Engineer: The target is an IDEAL domain-containing protein from Bacillales.

Target sequence: MSELYIAIEQFEHQIDCFCPDSDHVNILHFQKGDLIEVTPDRKYTFLGWYALVVINGQQACYMAIEDIERYFMGECISSQLDIDLKINYLQYKIDQDLEAGDKDSFAENSRKLSETCSLKKELEYYIAKAI

Starting binder: NRLPALRTQPPLRIEMIPALEGGIARLEASAKTDDGPGEEERRRRRRELRAEAEELIRRFEGMDASTPEEEVERLARRGIRVSSEMRELVREQQ

This is the structural model for those sequences.
């Protein structure tokens, strides 16, 4: 079963090329909102374990498991659960900001909530299309 | 070779307890001023949500590195639902 992630920051990923032509360095540029589907397809190489990932439902490449883990630990990509947890937490913080009358904190947390909800809508749209 | 799970979410579990505790506090505060139509049903719902939130806090406090990821996700989903329902109940009174 595939696991779905969404990019929450800009980052770059160099595609590992196993071909003899070293002139072709391919770099993927991820933007906030890019959908990353980690499929169950695995390939073992001399460089380690790779997973087949599908990006925005359009492009597929093999990505090292270590790289996927690094992007997740570095908060470059987020799972659907992480997004839902963040939305709930921000709603709590906004309630707290209102009770304290903290206008600056309210404005910043509201901006973060709006952005996070936008990312959630992109996730939901992708899931609905895959059905 | 079994590949590792991409990860558990320990920092995000820390966010759930404050959100649940804050929800309980807001429910208790709203109960003190609730005397409008539907008050009896809202009182029942507050009791049920408070009890579930308190149970979840105990469950999150009991978690450690050995807790299965599937259980962590299931409890986190319950926590999000309960937290959301508590917020909605306070809003409905107002």
């Amino acid at each position: 079963m595939s696991e779905l992630y969404i990019a929450i920051e800009q980052f770059e990923h160099q595609i590992d090329c196993f071909c003899p032509d070293s002139d072709h360095v391919n770099i993927l540029h991820f933007q906030k909102g890019d959908l990353i589907e980690v499929t169950p397809d695995r390939k073992y190489t001399f460089l380690g374990w790779y997973a087949l990932v599908v990006i925005n439902g359009q492009q597929a490449c093999y990505m090292a498991i270590e790289d996927i883990e690094r992007y997740f630990m570095g908060e470059c990509i987020s799972s659907q659960l992480d997004i839902d947890l963040k939305i709930n937490y921000l709603q709590y913080k906004i309630d707290q900001d209102l009770e304290a009358g903290d206008k600056d904190s309210f404005a910043e947390n509201s901006r973060k909530l709006s952005e996070t909800c936008s990312l959630k809508k992109e996730l939901e749209y992708y899931i609905a299309k895959a059905i | 070779n079994r590949l590792p799970a991409l990860r558990t979410q320990p920092p995000l579990r820390i966010e759930m307890i404050p959100a649940l505790e804050g929800g309980i506090a807001r429910l208790e505060a709203s109960a003190k001023t609730d005397d409008g139509p539907g008050e009896e049903e809202r009182r029942r719902r507050r009791r049920e949500l408070r009890a579930e939130a308190e149970e979840l806090i105990r469950r999150f406090e009991g978690m450690d590195a050995s807790t299965p990821e599937e259980e962590v996700e299931r409890l986190a989903r319950r926590g999000i639902r309960v937290s959301s329902e508590m917020r909605e109940l306070v809003r409905e009174q107002q």

All structures and binding outcomes here are computed, not measured.

The first candidate is p.Leu12Asp + p.Ala19Glu + p.Ser83Thr. Binder Leu12 rests against target Asp82 and Leu85, Ala19 meets target Tyr92, and Ser83 grazes target Asn88. Does binding stay intact?

Analyst: No, predicted binding is badly impaired, and no reliable pose emerges. Putting carboxylates at two nonpolar contacts, one beside an aspartate, is a plausible cause. We keep the starting binder as the working design.

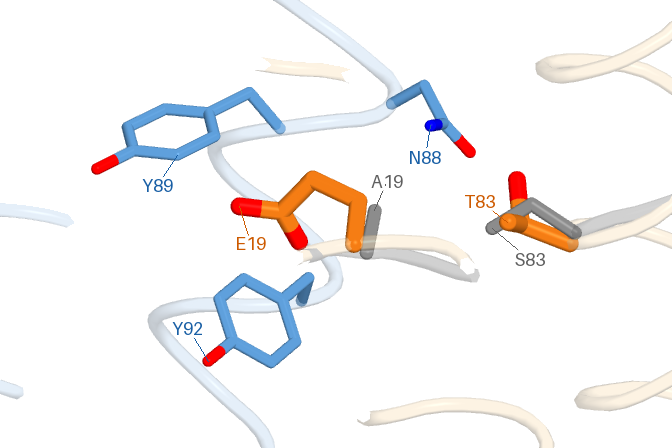
Binder p.Ala19Glu + p.Ser83Thr overlaid near target Asn88, Tyr89 and Tyr92, with old side chains gray, new ones orange and target residues blue. In every panel, a dashed line is a polar contact in that particular model; a bond that most other predictions lack is treated as absent in the text.

Engineer: Take p.Leu6Ile + p.Arg87Tyr. Leu6 contacts target Tyr5 and Ile68, while Arg87 hydrogen-bonds to target Asn88 and Gln91. What is the predicted effect?

Analyst: Decline. It is steep, with no dependable placement. Tyrosine may be unable to reproduce arginine's hydrogen bonds, though isoleucine's branching could also matter.

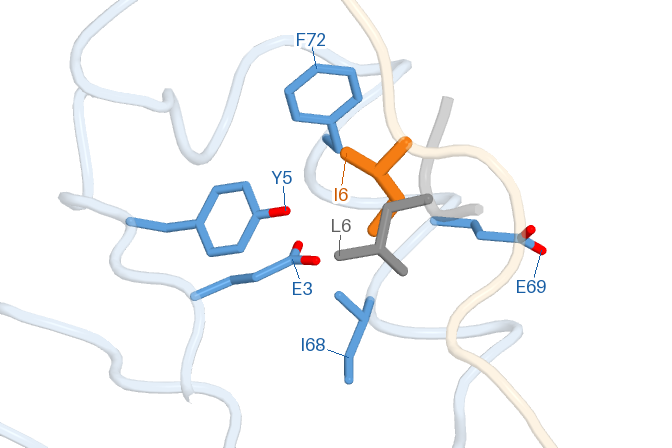
Binder p.Leu6Ile near target Tyr5 and Ile68.

Engineer: In p.Leu12Pro + p.Ala76Leu + p.Ile80Leu, Leu12 changes again, Ala76 skims target Leu81 and Leu85, and Ile80 lies against target Asp84, Leu85 and Asn88. Does this retain, exceed or fall short of the working design's binding?

Analyst: It roughly retains predicted binding, but in a different pose. Pro12 and Leu76 find no lasting partners, and Leu80 meets target Tyr44. That says little about tolerance at the original site, and the working design stays.

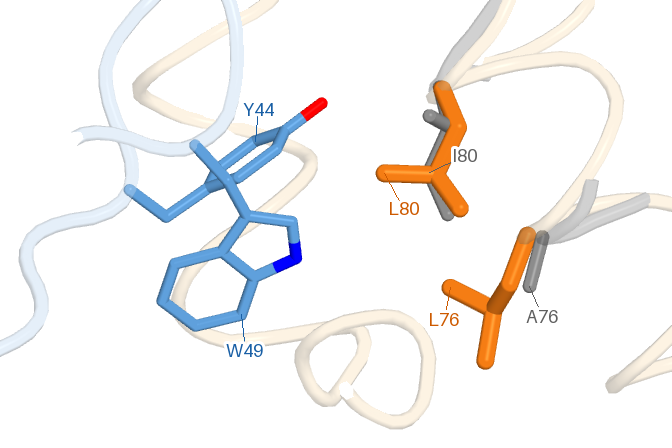
Binder p.Ala76Leu + p.Ile80Leu with target Tyr44 and Trp49, the old binder overlaid.

Engineer: How would binding shift with p.Leu3Phe + p.Arg87Tyr? Leu3, in a binder loop, touches target Arg42 and Trp49.

Analyst: It is predicted to weaken greatly, leaving the pose uncertain. Tyr87 recurs in two poor candidates, which makes it suspect without clearing Phe3.

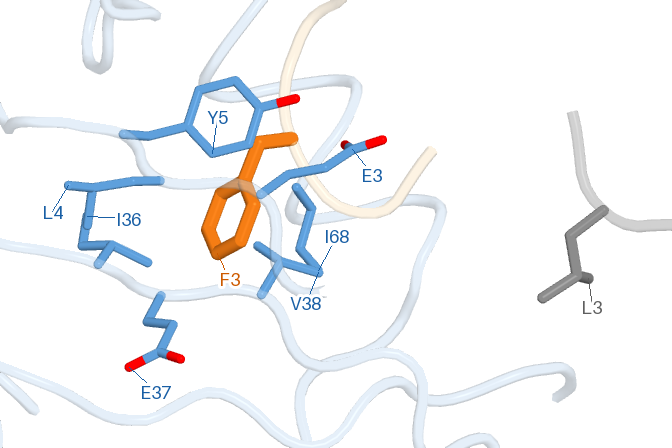
Binder p.Leu3Phe overlaid near target Tyr5, Val38 and Ile68.

Engineer: Should p.Arg7Lys + p.Arg77Tyr go into affinity maturation? Arg7 has no regular partner; Arg77 leans on target Leu81 and forms a salt bridge with target Asp84.

Analyst: No, it seems to undermine modelled binding severely, and no convincing complex forms. Removing the positive charge beside target Asp84 may be responsible.

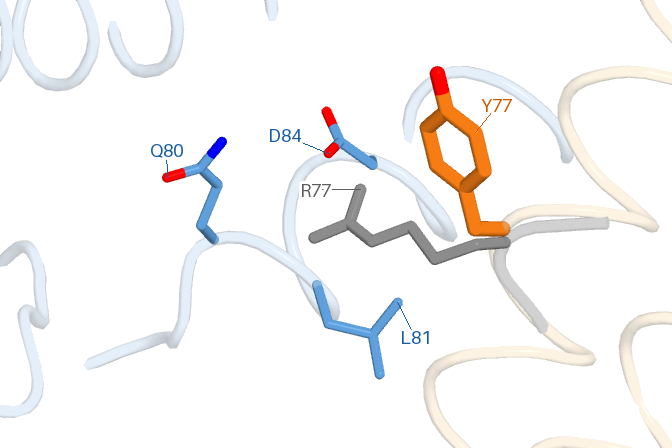
Binder p.Arg77Tyr overlaid near target Gln80, Leu81 and Asp84.

Engineer: Would binding suffer with p.Arg26Gly + p.Arg87Glu? Arg26 forms salt bridges with target Asp95 and Glu99, and Arg87 bonds to the nearby target amides.

Analyst: Yes, predicted binding suffers heavily, with no trustworthy pose. This acidic stretch probably needs positive partners, and the candidate removes two while adding an acid. Glycine may also loosen the helix.

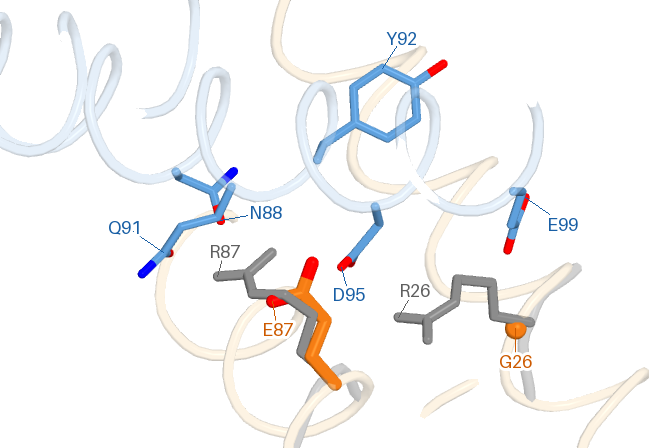
Binder p.Arg26Gly + p.Arg87Glu overlaid near target Gln91, Asp95 and Glu99.

Engineer: Does p.Asn1His + p.Leu6Asp + p.Arg26Val leave binding intact? Asn1 brushes target Trp49, Leu6 has its nonpolar contacts, and Arg26 its salt bridges.

Analyst: No, predicted binding falls sharply and the placement is unresolved. Valine cannot pair with acids, and aspartate probably suits target Ile68 poorly.

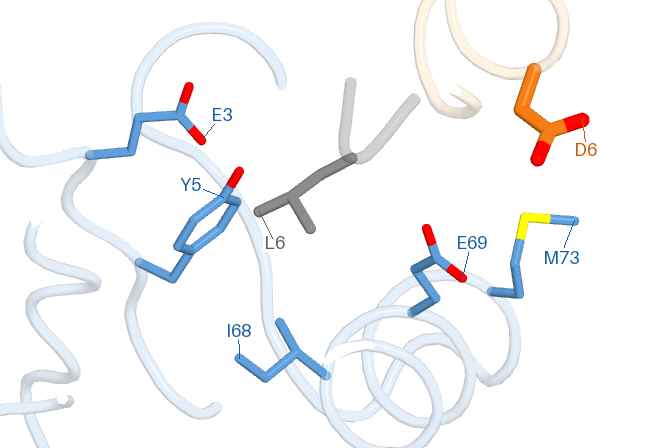
Binder p.Leu6Asp overlaid near target Tyr5, Ile68 and Glu69.

Engineer: Give me a verdict on p.Glu69Arg + p.Ser84Gln. Binder Glu69 has no stable contact, and Ser84 just reaches target Asn88.

Analyst: Improvement, as predicted. Arg69 forms a salt bridge with target Glu3, while Gln84 still only grazes Asn88. Binder Thr8 gains a hydrogen bond and packing with target Tyr5, and Arg7 meets target Glu69, though Gln9 leaves target Phe72. The charge reversal is the likelier contributor, but it is not isolated. Both mutations enter the working design.

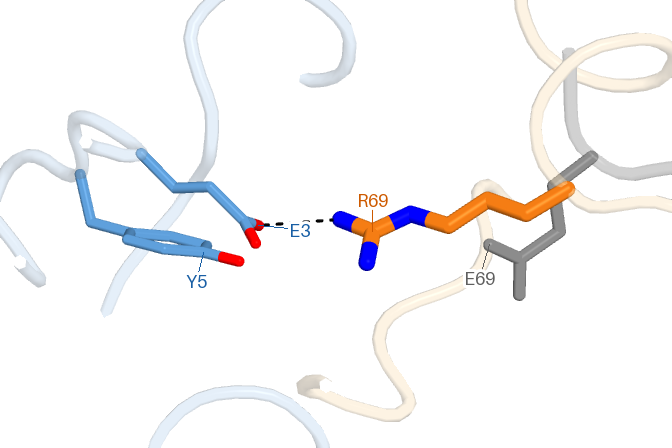
Binder p.Glu69Arg with target Glu3 and Tyr5.

Engineer: How does p.Ala5Lys + p.Glu73Lys + p.Arg87Gln compare with that design? Ala5 skims target Arg42 and Glu69, binder Glu73 contacts target Leu81, and Arg87 now bonds to target Gln91 and Asp95.

Analyst: It falls far short in the predictions, without a settled pose. Glutamine cannot keep the salt bridge to Asp95, although either lysine could contribute.

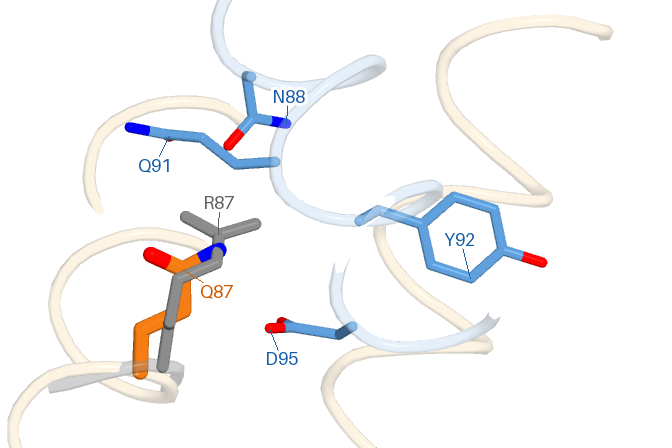
Binder p.Arg87Gln overlaid near target Asn88, Gln91 and Asp95.

Engineer: Which way would p.Pro10Met + p.Ile14Phe + p.Ser83Leu move binding? Pro10 sits against target Leu81 and Leu85, Ile14 grazes target Tyr89, and Ser83 hydrogen-bonds to target Asn88.

Analyst: It would likely weaken greatly; no credible pose is predicted. Leucine lacks serine's hydroxyl, and three larger side chains may crowd the interface.

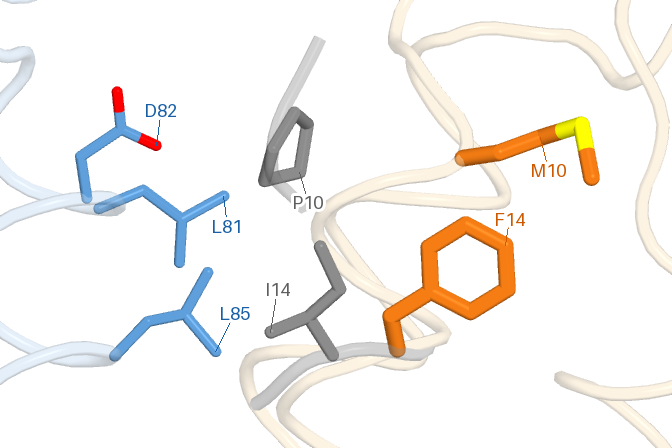
Binder p.Pro10Met + p.Ile14Phe overlaid near target Leu81, Asp82 and Leu85.

Engineer: Is p.Leu3Tyr + p.Arg87Lys worth advancing? Leu3 contacts target Arg42 and Trp49, and Arg87 engages target Gln91 and Asp95.

Analyst: No, it seems to reduce predicted binding. Tyr3 keeps both partners. Lys87 keeps the Asp95 salt bridge but loses Gln91. Binder Gln84 gains hydrogen bonds to target Asn88 and Gln91, while Thr8 loses its packing on target Tyr5. Charge alone may not replace arginine's broad hydrogen-bonding group.

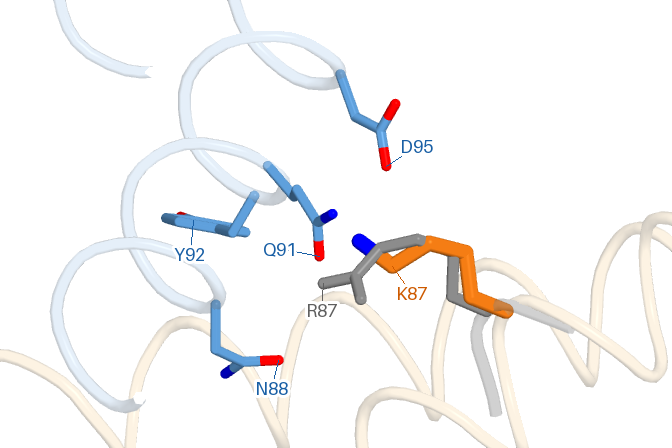
Binder p.Arg87Lys with target Gln91 and Asp95.

Engineer: Would p.Glu73Gln + p.Arg77Lys hurt binding? Both original residues contact target Leu81, and Arg77 also pairs with target Asp84.

Analyst: No, predicted binding holds about steady. Gln73 keeps its contact, but Lys77 only brushes Leu81 and loses the salt bridge. Binder Arg7 and Thr8 also lose packing. That bridge therefore looks dispensable, at least when a positive charge remains. The working design is unchanged.

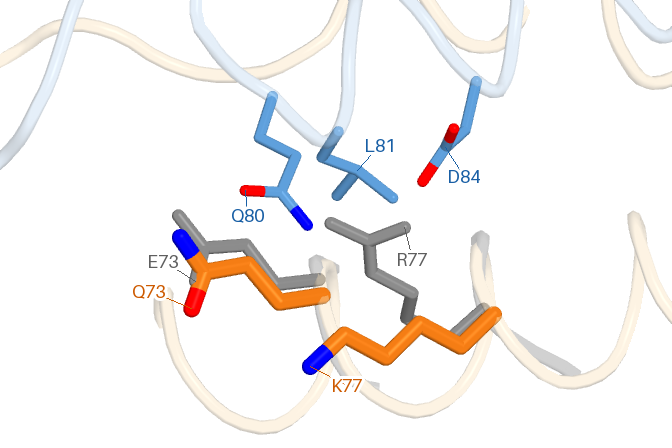
Binder p.Glu73Gln + p.Arg77Lys with target Leu81 and Asp84.

Engineer: Does binding survive p.Leu6Tyr + p.Pro11Asn + p.Glu15Leu? Leu6 nestles among target Tyr5, Val38, Ile65 and Ile68, Pro11 grazes target Asp82, and Glu15 contacts target Tyr89.

Analyst: Yes, and predicted binding improves as the pose shifts. Tyr6 meets target Met73, Asn11 hydrogen-bonds to Asp82, and Leu15 covers target Leu85, Lys86 and Tyr89. Binder Arg7 gains target Phe72 and Arg87 bonds to target Asn88, while Leu3 and Pro4 release their contacts around target Arg42. A donor facing the acid and a leucine on nonpolar surface plausibly help, though their shares are unknown. All three join the working design.

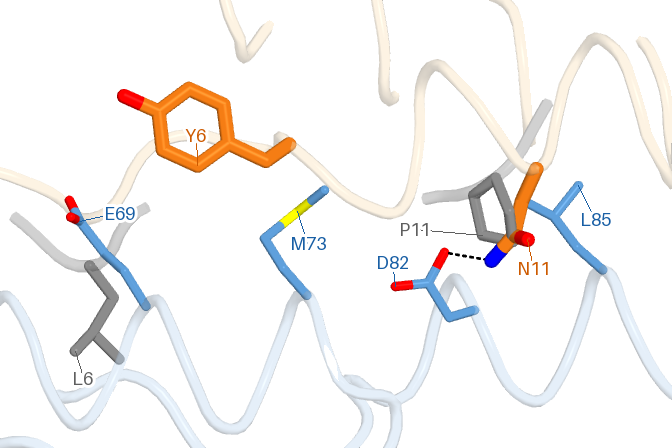
Binder p.Leu6Tyr + p.Pro11Asn with target Met73 and Asp82, the old binder overlaid.

Engineer: What is your effect for p.Arg2Lys + p.Arg7Lys? Arg2 has no consistent partner, and Arg7 lies against target Phe72.

Analyst: None, to judge by the prediction. Lys2 stays free and Lys7 keeps Phe72, probably through its similar hydrocarbon stem. Neither is adopted.

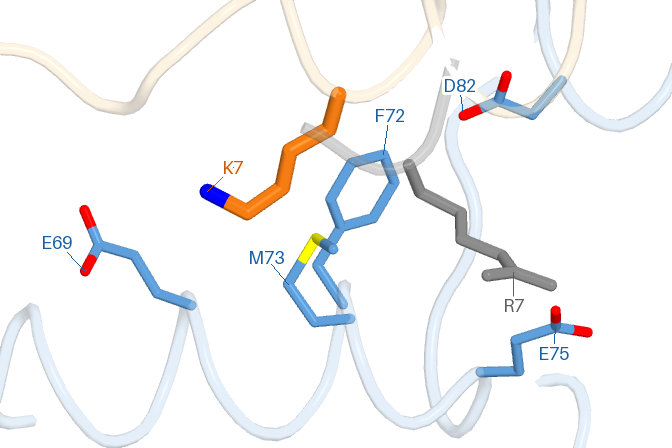
Binder p.Arg7Lys with target Glu69, Phe72 and Met73.

Engineer: Does p.Leu3Phe + p.Ala19Ile + p.Arg69His match, exceed or trail the working design? Leu3 now touches target Tyr5, Ala19 target Tyr92, and Arg69 pairs with target Glu3.

Analyst: It trails far behind in predicted binding. Phe3 reaches target Ile65, Ile68 and Glu69, and Ile19 meets target Tyr89 and Tyr92. However, His69 loses the salt bridge, and binder Leu15 slips off target Leu85. Those losses may outweigh the added packing.

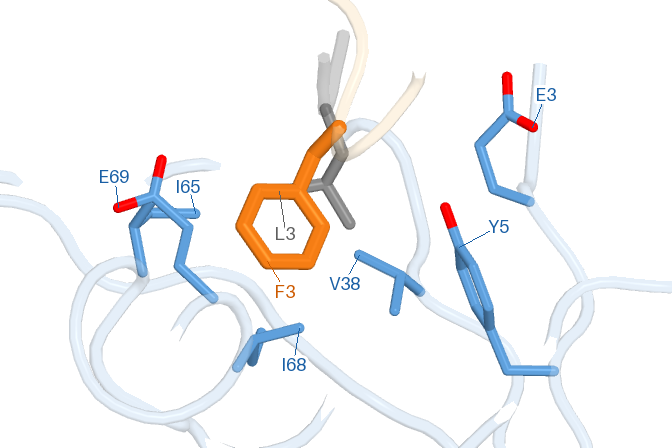
Binder p.Leu3Phe with target Ile65, Ile68 and Glu69.

Engineer: How would binding respond to p.Leu15Ala + p.Ile80Trp? Leu15 spans target Leu85, Lys86 and Tyr89; Ile80 spans target Asp84, Leu85 and Asn88.

Analyst: It is expected to weaken greatly. Ala15 keeps only Tyr89. Trp80 contacts Asp84 and Asn88 and bonds to the Asp84 backbone, but neither new residue covers Leu85. Binder Asn11, Arg26 and Arg87 each lose a polar link, despite gains at Pro18 and Gln84. Uncovering target Leu85 is a likely cost.

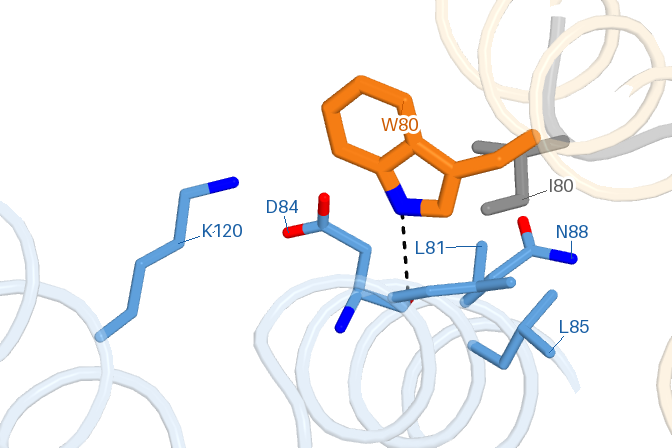
Binder p.Ile80Trp with target Asp84, Leu85 and Asn88.

Engineer: Should p.Asn1Ser + p.Leu3Ile + p.Arg7Glu go forward? Asn1 makes a backbone hydrogen bond with target Arg42, Leu3 touches target Tyr5, and Arg7 target Phe72.

Analyst: It is optional, as predicted binding seems unaffected, and the working design stays. Ser1 meets target Trp49 and Ile3 target Arg42. Glu7 contacts target Phe72 and Met73 despite sitting near the like-charged target Glu69. This end of the binder appears adaptable.

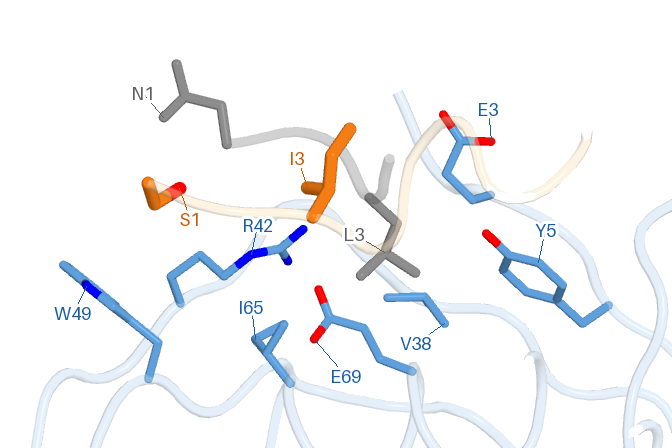
Binder p.Asn1Ser + p.Leu3Ile with target Tyr5, Arg42 and Trp49.

Engineer: Would binding suffer with p.Leu12Tyr + p.Ala19Gln + p.Arg87Leu? Leu12 contacts target Leu85, Ala19 target Tyr92, and Arg87 bonds to target Asn88 and Gln91.

Analyst: Yes, substantially, in the prediction. The pose shifts: Tyr12 touches target Leu81 and Leu85, and Gln19 bonds to Asn88 while keeping Tyr92, but Leu87 has no partner. Binder Arg7, Asn11 and Arg26 lose interactions with target Phe72, Asp82 and Glu99, respectively. Extra bulk may displace the helix while Arg87's anchoring disappears.

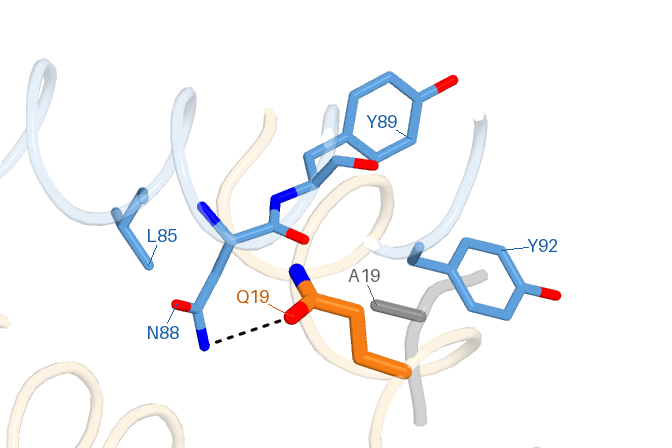
Binder p.Ala19Gln with target Asn88 and Tyr92.

Engineer: Does p.Met16His + p.Arg77Val leave binding intact? Met16 rests on target Leu85, and Arg77 engages target Leu81 and Asp84.

Analyst: No, predicted binding is greatly impaired. His16 still touches Leu85, but binder Leu15 loses it. Val77 hardly reaches Leu81 and, unlike the tolerated lysine, has no charge. Both poorer packing and lost electrostatic attraction could matter.

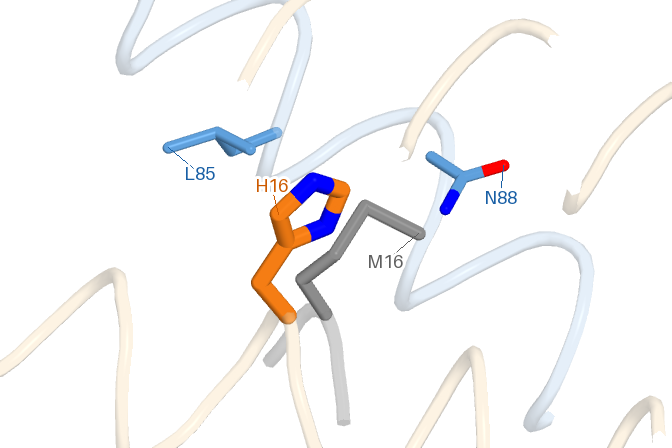
Binder p.Met16His with target Leu85 and Asn88.

Engineer: Which design is best overall, and what does this target want?

Analyst: The best carries p.Leu6Tyr + p.Pro11Asn + p.Glu15Leu + p.Glu69Arg + p.Ser84Gln. It is predicted to bind far better than the start, with a confidently modelled interface.

Final binder: NRLPAYRTQPNLRILMIPALEGGIARLEASAKTDDGPGEEERRRRRRELRAEAEELIRRFEGMDASTPREEVERLARRGIRVSQEMRELVREQQ

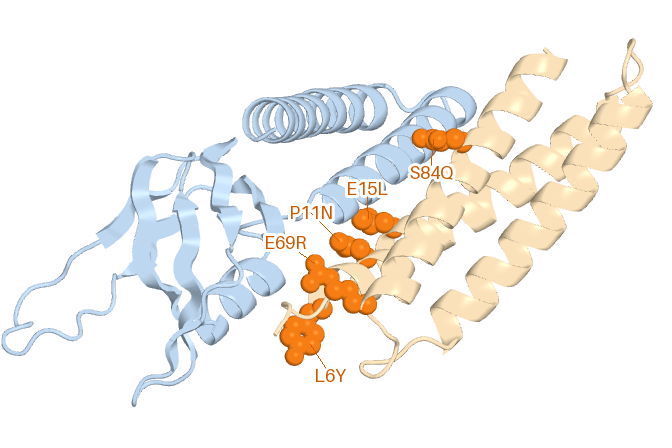
The final complex, with the target pale blue, the binder pale orange and mutated side chains as orange spheres.

Analyst: The predictions favor a nonpolar core, with binder Leu12, Leu15, Met16 and Ile80 around target Leu85, and a small Ala19 against target Tyr92. Binder Tyr6 adds packing on target Met73.

Around that core, they favor positive side chains facing target acids: Arg26 for Asp95 and Glu99, Arg91 for Asp95, Arg69 for Glu3, and arginine or lysine at position 77 near Asp84. They also favor hydrogen-bonding partners: binder Thr8 and Asn11 for target Asp82, Ser83 for target Asn88, and Arg87 for target Asn88 and Gln91.

They argue against replacing Arg26 or Arg87, enlarging Ala19 or Ser83, putting aromatics at position 3 or aspartate at nonpolar contacts, and uncovering target Leu85. Because every candidate combines mutations, these preferences for individual positions remain inferences.